The target is a DUF2188 domain-containing protein from Alphaproteobacteria.

Target sequence: MSRTQYFVVHHEGQWKVKLNGTHYGPYNSQAAAARAAVDAAHKAGDQGYDAQVLVQGQNNQFRTEWTYGNDPYPPRG

Starting nanobody, numbered sequentially along the chain: EVQLVESGGGVVQPGGSLRLSCAASGFTFSSYAMSWVRQAPGKGPEWVSSIDQESLAELYADSVKGRFTISRDNSKNTLYLQMNSLRPEDTALYYCAKENPEKDTLEYSSQGTLVTVSS

Here is the predicted structure of the unmutated complex.
């Protein structure tokens, strides 16, 4: 079992999901990228991974947005 | 030499389904993320969907989410795209692409497979 972290990043002017160094996207908004990351993390958590979604804020600081086992799925709002 | 060969395209009515395949050779398929990209007539390339090496990220552009399903079979070196509820705006040449992690880019086949959705 491994931890897997999905990062929602603003990259090259667009919102993307980053996993293990690879950017996926682009998405139309931060919210769209975050929901995609949560859907992927939820599936990984169901398979036994310790899965989290982290969202890029100001100054490249990340906040934990969603953690498998601690937050509801589907996410609120 | 990286080789990607797409198949499964064709002509289908709106609301129909197609399954695309991409046979890969010349690299260790299971070590790379894979993507589908499409290009409609007169338009630039559009990212459609991606899947990482272990299928931990199965990600979709907003325009296809809920209708398309990406998958891979690492034992057969094959990438798939199941396309349901097809619309005329899905008409495009579809390419599979291999991640190039050193350049943070995608490597494309020049061939593609044509999908036409029309009445």
């Amino acid at each position: 079992m491994s931890r897997t972290q999905y990062f929602v990043v603003h990259h090259e002017g667009q919102w993307k999901v980053k996993l293990n160094g690879t950017h996926y996207g682009p998405y139309n908004s931060q919210a769209a990228a975050a929901r995609a990351a949560v859907d992927a993390a939820h599936k990984a958590g169901d398979q036994g991974y310790d899965a989290q979604v982290l969202v890029q804020g100001q100054n490249n600081q990340f906040r934990t947005e969603w953690t498998y086992g601690n937050d509801p799925y589907p996410p609120r709002g | 030499e990286v080789q990607l060969v797409e198949s499964g395209g064709g002509v289908v009515q709106p609301g129909g389904s197609l399954r695309l395949s991409c046979a890969a050779s010349g690299f260790t398929f299971s070590s790379y993320a894979m993507s589908w990209v499409r290009q409609a007539p007169g338009k630039g390339p559009e990212w459609v969907s991606s899947i990482d090496q272990e299928s931990l990220a199965e990600l979709y552009a907003d325009s296809v989410k809920g209708r398309f399903t990406i998958s891979r079979d690492n034992s057969k070196n094959t990438l798939y795209l199941q396309m349901n509820s097809l619309r005329p705006e899905d008409t495009a040449l579809y390419y599979c692409a291999k991640e190039n992690p050193e350049k943070d880019t995608l490597e494309y086949s020049s061939q593609g497979t044509l999908v036409t959705v029309s009445s």

All structures and outcomes described here were predicted computationally, not measured.

## Variant 1: A33K/S50Y

A33K/S50Y enlarged two small binder residues, Ala33 and Ser50, that both rested against the target's Tyr24. The pair greatly weakened predicted binding, and the starting design remained the parent. No reliable binding pose emerged. Two large side chains may have crowded the same ring, though neither can be blamed alone.

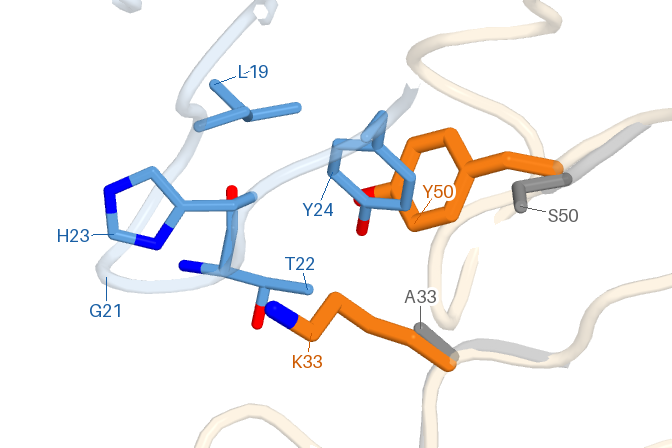
A33K/S50Y overlaid on the parent's pose, with old side chains in gray, new ones in orange, and target residues, including Leu19 and Tyr24, in blue. Only one of the repeated predictions is pictured each time, with dashes for its possible hydrogen bonds; a bond that most other predictions lack is treated as absent in the text.

## Variant 2: A57L

The binder's Ala57 only grazed the target's Tyr6, Leu19 and Ala40. As a result of A57L, predicted affinity fell sharply. The complex could no longer be modelled with confidence, suggesting that those light contacts did not mean there was room for a branched side chain.

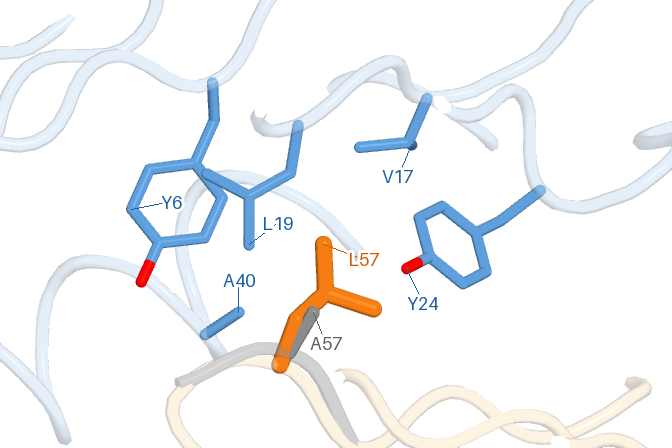
A57L among the target's Tyr6, Leu19, Tyr24 and Ala40.

## Variant 3: D104Q

D104Q replaced the binder's Asp104, which hydrogen-bonded to the target's His23. This sequence was predicted to bind more loosely than the parent. Gln104 found no lasting partner, so the short, charged aspartate probably suited the histidine better than a longer, neutral amide.

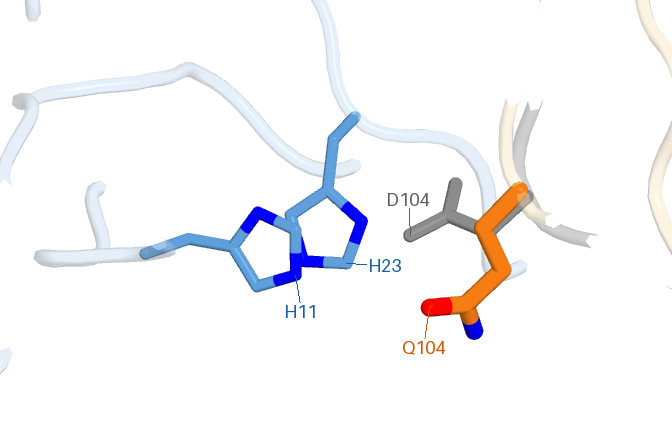
D104Q with the target's His11 and His23.

## Variant 4: A33W

A33W put the largest side chain where the binder's Ala33 had touched the target's Tyr24. The mutation severely weakened modelled binding and left no dependable pose. Together with the earlier lysine variant, this hints that position 33 has little space to spare.

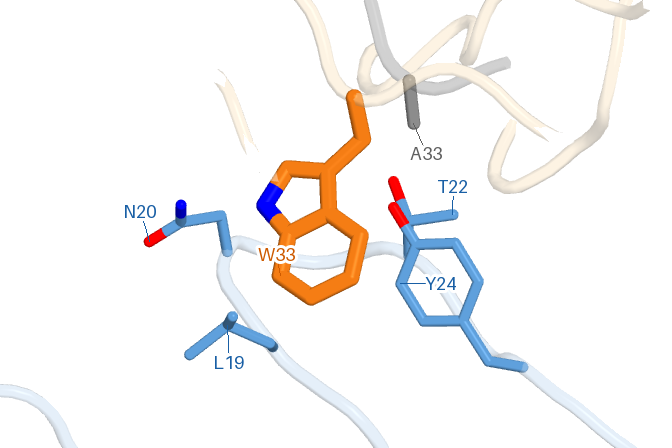
A33W near the target's Leu19, Thr22 and Tyr24.

## Variant 5: E58K/D104E

The binder's Glu58 formed a salt bridge with the target's Lys43, and its Asp104 hydrogen-bonded to the target's His23. With E58K/D104E, computed affinity dropped steeply.

Lys58 made no stable contact, and Glu104 merely brushed the target's His11. New contacts from the binder's Ala57 and Tyr60 to the target's Tyr24 and Tyr27, respectively, did not compensate. Facing one lysine with another was a likely cost, although both polar links were lost together.

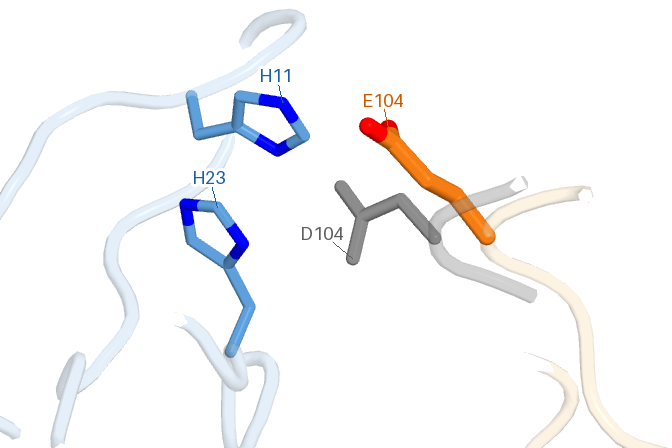
The D104E mutation of this pair, with the target's His11 and His23.

## Variant 6: L59E

L59E put an acid in place of the binder's Leu59, which nestled against the target's Val17, Tyr24 and Ala36. The variant was predicted to bind far more loosely, and it had no convincing pose. Burying a carboxylate means stripping away its water, a cost this hydrophobic patch probably could not repay.

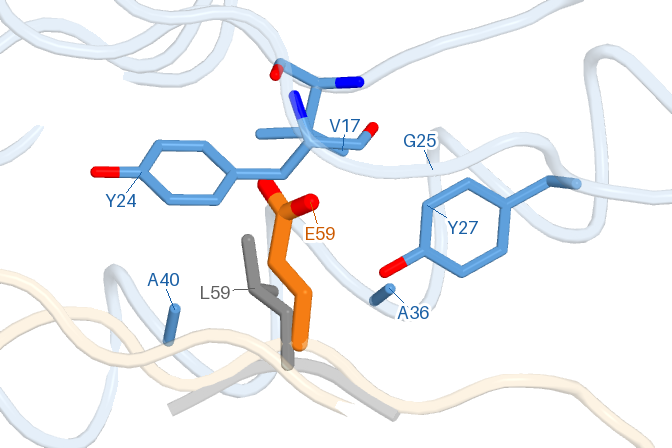
L59E overlaid on the parent's pose, near the target's Val17, Tyr24 and Ala36.

## Variant 7: S50Y/D52L

S50Y/D52L changed the binder's Ser50, which lay against the target's Tyr24, and its Asp52, which skimmed that ring and the target's Leu19. The mutations greatly weakened predicted binding. With no trustworthy pose, the cause is unclear. Tyr50 had now appeared in two poor variants, but each time with a second mutation.

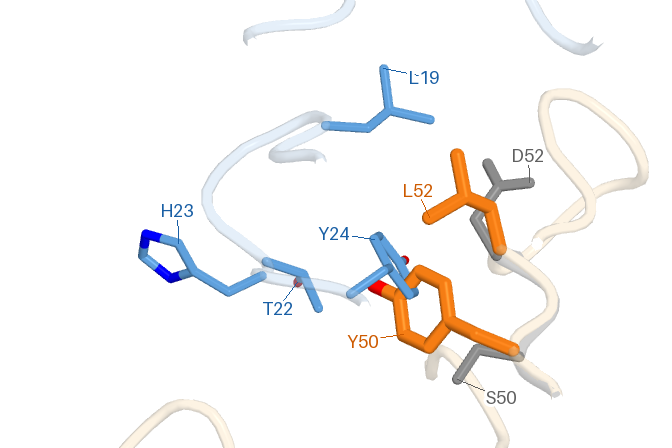
S50Y/D52L overlaid on the parent's pose, near the target's Leu19 and Tyr24.

## Variant 8: E58M/D104E

E58M/D104E again altered the two binder acids that paired with the target's Lys43 and His23. Expected affinity decreased by a wide margin.

Met58 made only glancing contact with the target's Ala40 and Lys43, and Glu104 had no consistent partner. The binder gained a backbone hydrogen bond from Tyr60 to the target's Tyr27 but lost a hydrogen bond from Asp62 to the target's Asn28. Since methionine is neutral, charge repulsion at 58 cannot explain both this result and variant 5.

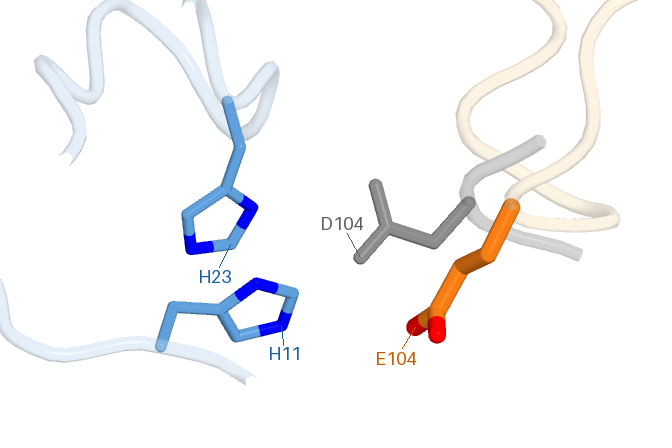
D104E in this variant, beside the target's His11 and His23.

## Variant 9: A57F

A57F placed an aromatic ring where the binder's Ala57 lightly met the target's Tyr6, Leu19 and Ala40. In the prediction, this sequence bound much more loosely.

Phe57 did pack against the target's Thr4, Tyr6, Leu19 and Ala44, and the binder's Tyr60 gained its backbone bond. However, the binder's Ala33 left the target's Tyr24, and its Leu56 lost a backbone hydrogen bond to the target's Tyr6. The ring seems to have made room by disturbing other contacts.

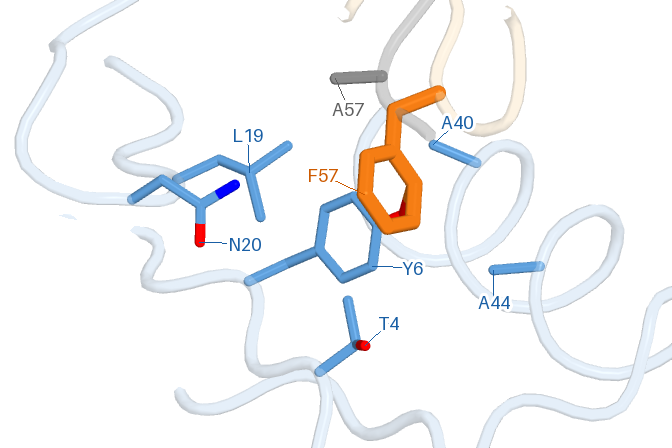
A57F among the target's Thr4, Tyr6, Leu19 and Ala44.

## Variant 10: S50T/E54D

S50T/E54D made conservative changes to the binder's Ser50, against the target's Tyr24, and Glu54, just within reach of the target's Tyr49. Together they strongly weakened computed binding.

Both new residues kept the old contacts, so local changes do not explain the result. Elsewhere, the binder's Trp47, Ala57 and Tyr60 gained contacts while Ala33, Leu56 and Leu59 lost some, possibly an unfavorable trade.

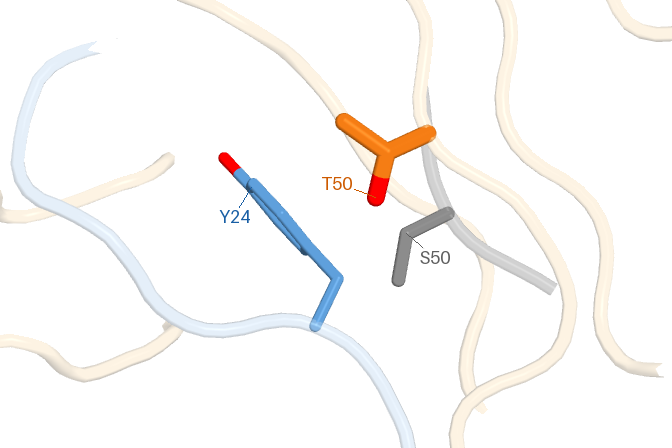
S50T beside the target's Tyr24.

## Variant 11: L56D

The binder's Leu56 leaned on the target's Tyr49 and made a backbone hydrogen bond to the target's Tyr6. As a result of L56D, predicted affinity plunged, and the binder could not be placed reliably. Aspartate can offer the same backbone bond, so the likelier problem was a short, charged side chain where a hydrophobic one had met an aromatic ring.

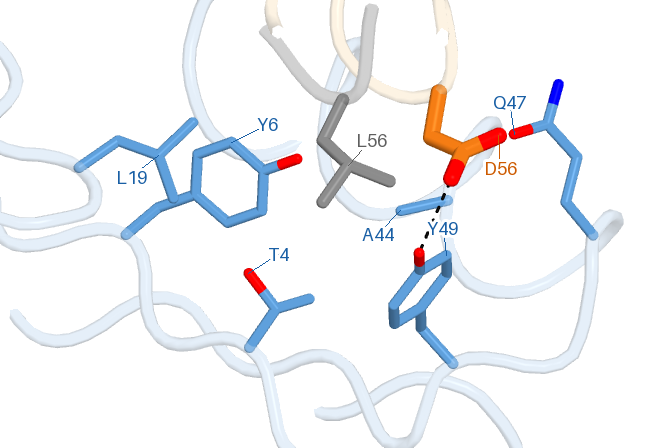
L56D near the target's Tyr6, Ala44 and Tyr49.

## Variant 12: E54F

E54F replaced the binder's Glu54, which scarcely reached the target's Tyr49. This sequence was predicted to bind more tightly and became the new parent.

Phe54 packed against that tyrosine, and the pose shifted. The binder's Ser55 now met the target's Ala44 and Tyr49, and its Trp47 reached the target's Tyr24, while the binder's Ala33 and Leu56 gave up their earlier contacts. An aromatic ring plausibly suited Tyr49 better than a carboxylate, though the shift may also have contributed.

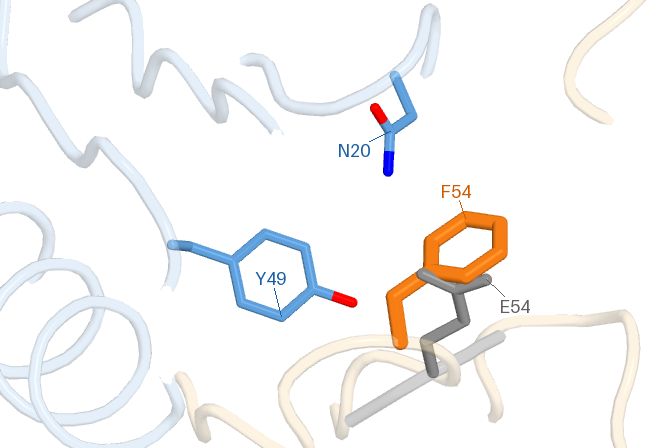
E54F with the target's Asn20 and Tyr49.

## Variant 13: E58K

E58K, now on its own, reversed the charge of the binder residue that bridged to the target's Lys43. It greatly weakened predicted binding relative to the new parent.

Lys58 only brushed the target's Ala40. The binder's Phe54 and Ser55 lost their packing, while Leu56 recovered its original contacts. With the mutation isolated, the broken salt bridge and the pairing of like charges are the likely causes.

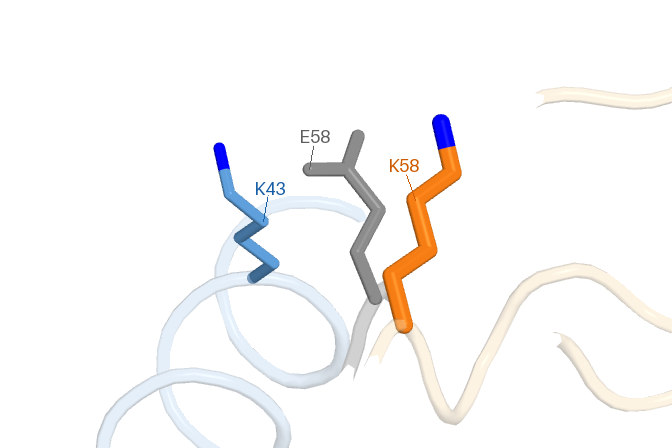
E58K beside the target's Lys43.

## Variant 14: S50W/D104E

In the parent, Ser50 touched the target's Tyr24, while Asp104 packed against the target's His23 and hydrogen-bonded to its side chain and backbone. With S50W/D104E, modelled affinity increased, and both mutations were carried forward alongside E54F.

Trp50 spanned the target's Tyr6, Leu19 and Tyr24 and hydrogen-bonded to the last of these. Glu104 settled against the target's Gly21. The binder's Leu106 also reached the target's Tyr24, while its Asp52 and Glu99 lost contacts with the target's Leu19 and Thr22, respectively. Tryptophan's broad face and hydrogen-bond donor seem well matched to this tyrosine-lined patch, but neither mutation was tested alone.

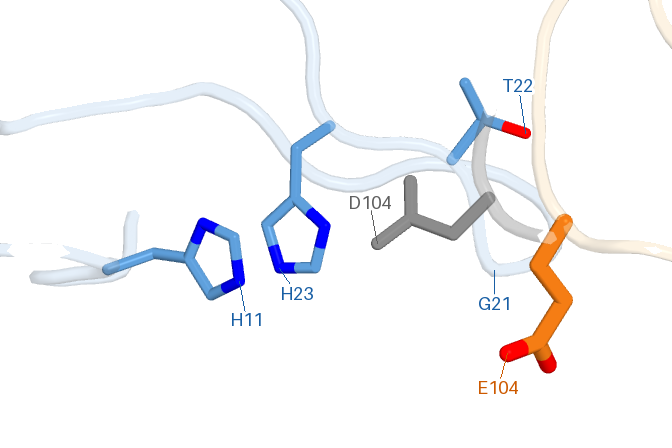
D104E near the target's Gly21, Thr22 and His23.

## Variant 15: A57L/E104Q

A57L/E104Q changed the new parent's Ala57, now snug against the target's Ala40, and its Glu104, against the target's Gly21. The sequence was predicted to bind far more loosely, with no credible pose. Crowding by leucine is the main suspect, since A57L alone had done the same to the starting design.

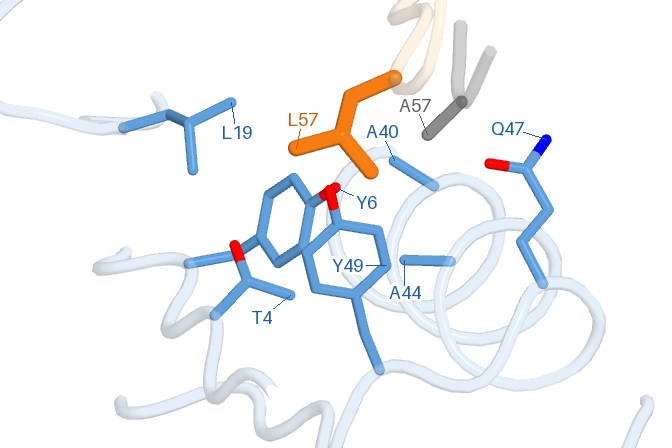
A57L among the target's Tyr6, Leu19, Ala40 and Ala44.

## Variant 16: F54E/E104Q

F54E/E104Q reverted the binder's Phe54, by now only in light contact with the target's Tyr49, and neutralized its Glu104, beside the target's Gly21. The pair sharply weakened computed binding.

Gln104 kept the glycine contact, but Glu54 held on to nothing. The binder's Ser55 lost its packing and Trp50 left the target's Tyr6, outweighing, it seems, new packing by the binder's Leu56 and Glu58. Phe54 may help hold the pose despite its light touch, although the lost charge at 104 could also matter.

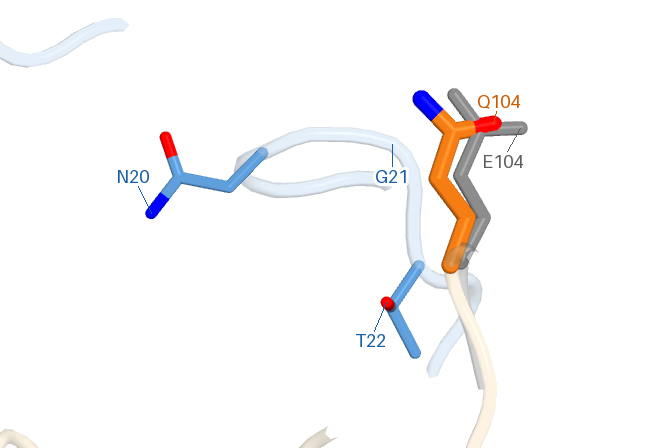
E104Q beside the target's Asn20, Gly21 and Thr22.

## Variant 17: A57E

The binder's Ala57 sat against Ala40 in the target's helix. As a result of A57E, predicted affinity fell steeply, and no clear pose remained. Glutamate probably brought both excess bulk and an unpaired charge into a tight, nonpolar spot.

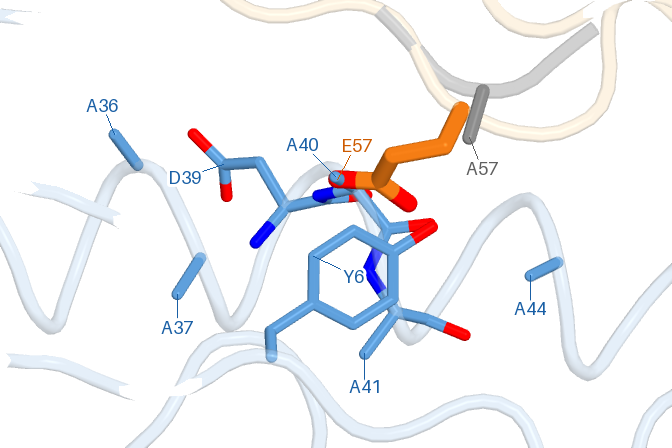
A57E overlaid on the parent's pose, near the target's Tyr6, Asp39 and Ala40.

## Variant 18: S55M

S55M lengthened the binder's Ser55, which lay against the target's Ala44 and Tyr49. The variant was predicted to bind more loosely, so the parent was kept. Met55 retained both contacts and added the target's Thr4, so the contacts do not explain the loss.

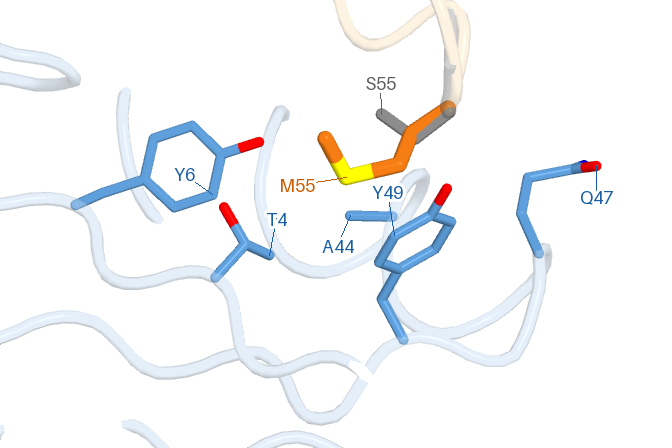
S55M near the target's Thr4, Ala44 and Tyr49.

## What this target wants

The best design was variant 14, which carried S50W/E54F/D104E. It was predicted to bind far better than the starting nanobody, with a confidently modelled interface.

Final sequence: EVQLVESGGGVVQPGGSLRLSCAASGFTFSSYAMSWVRQAPGKGPEWVSWIDQFSLAELYADSVKGRFTISRDNSKNTLYLQMNSLRPEDTALYYCAKENPEKETLEYSSQGTLVTVSS

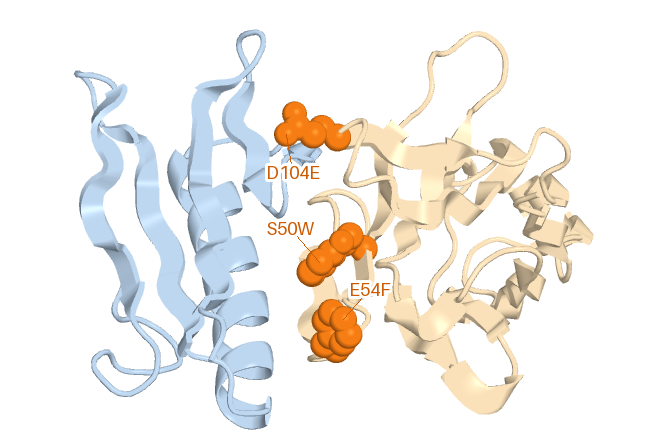
The final complex, with the target in pale blue, the binder in pale orange, and side chains that differ from the start as orange spheres.

The predictions favor a hydrophobic and aromatic cluster around the target's Tyr24, supplied by the binder's Trp47, Trp50, Leu59 and Leu106. They also favor phenylalanine at binder position 54, near the target's Tyr49. Trp50 and Glu104 are supported only as a pair, and variants with tyrosine or threonine at 50 fared poorly, always alongside another mutation.

Around that cluster, the favored design matches the charges on the target's helix, with binder Glu58 facing target Lys43 and binder Lys65 facing target Asp39, although Lys65 also lies near the target's like-charged Arg35. Hydrogen bonds join the binder's Leu56, Tyr60, Asp62 and Glu99 to the target's Lys43, Tyr27, Asn28 and Tyr24, respectively.

Elsewhere on the binder, the predictions favor staying small, with alanine at 33 and 57 and serine at 55. They argue against acids at 56, 57 and 59, against giving up the acid at 58, and against adding bulk simply because it touches more of the target.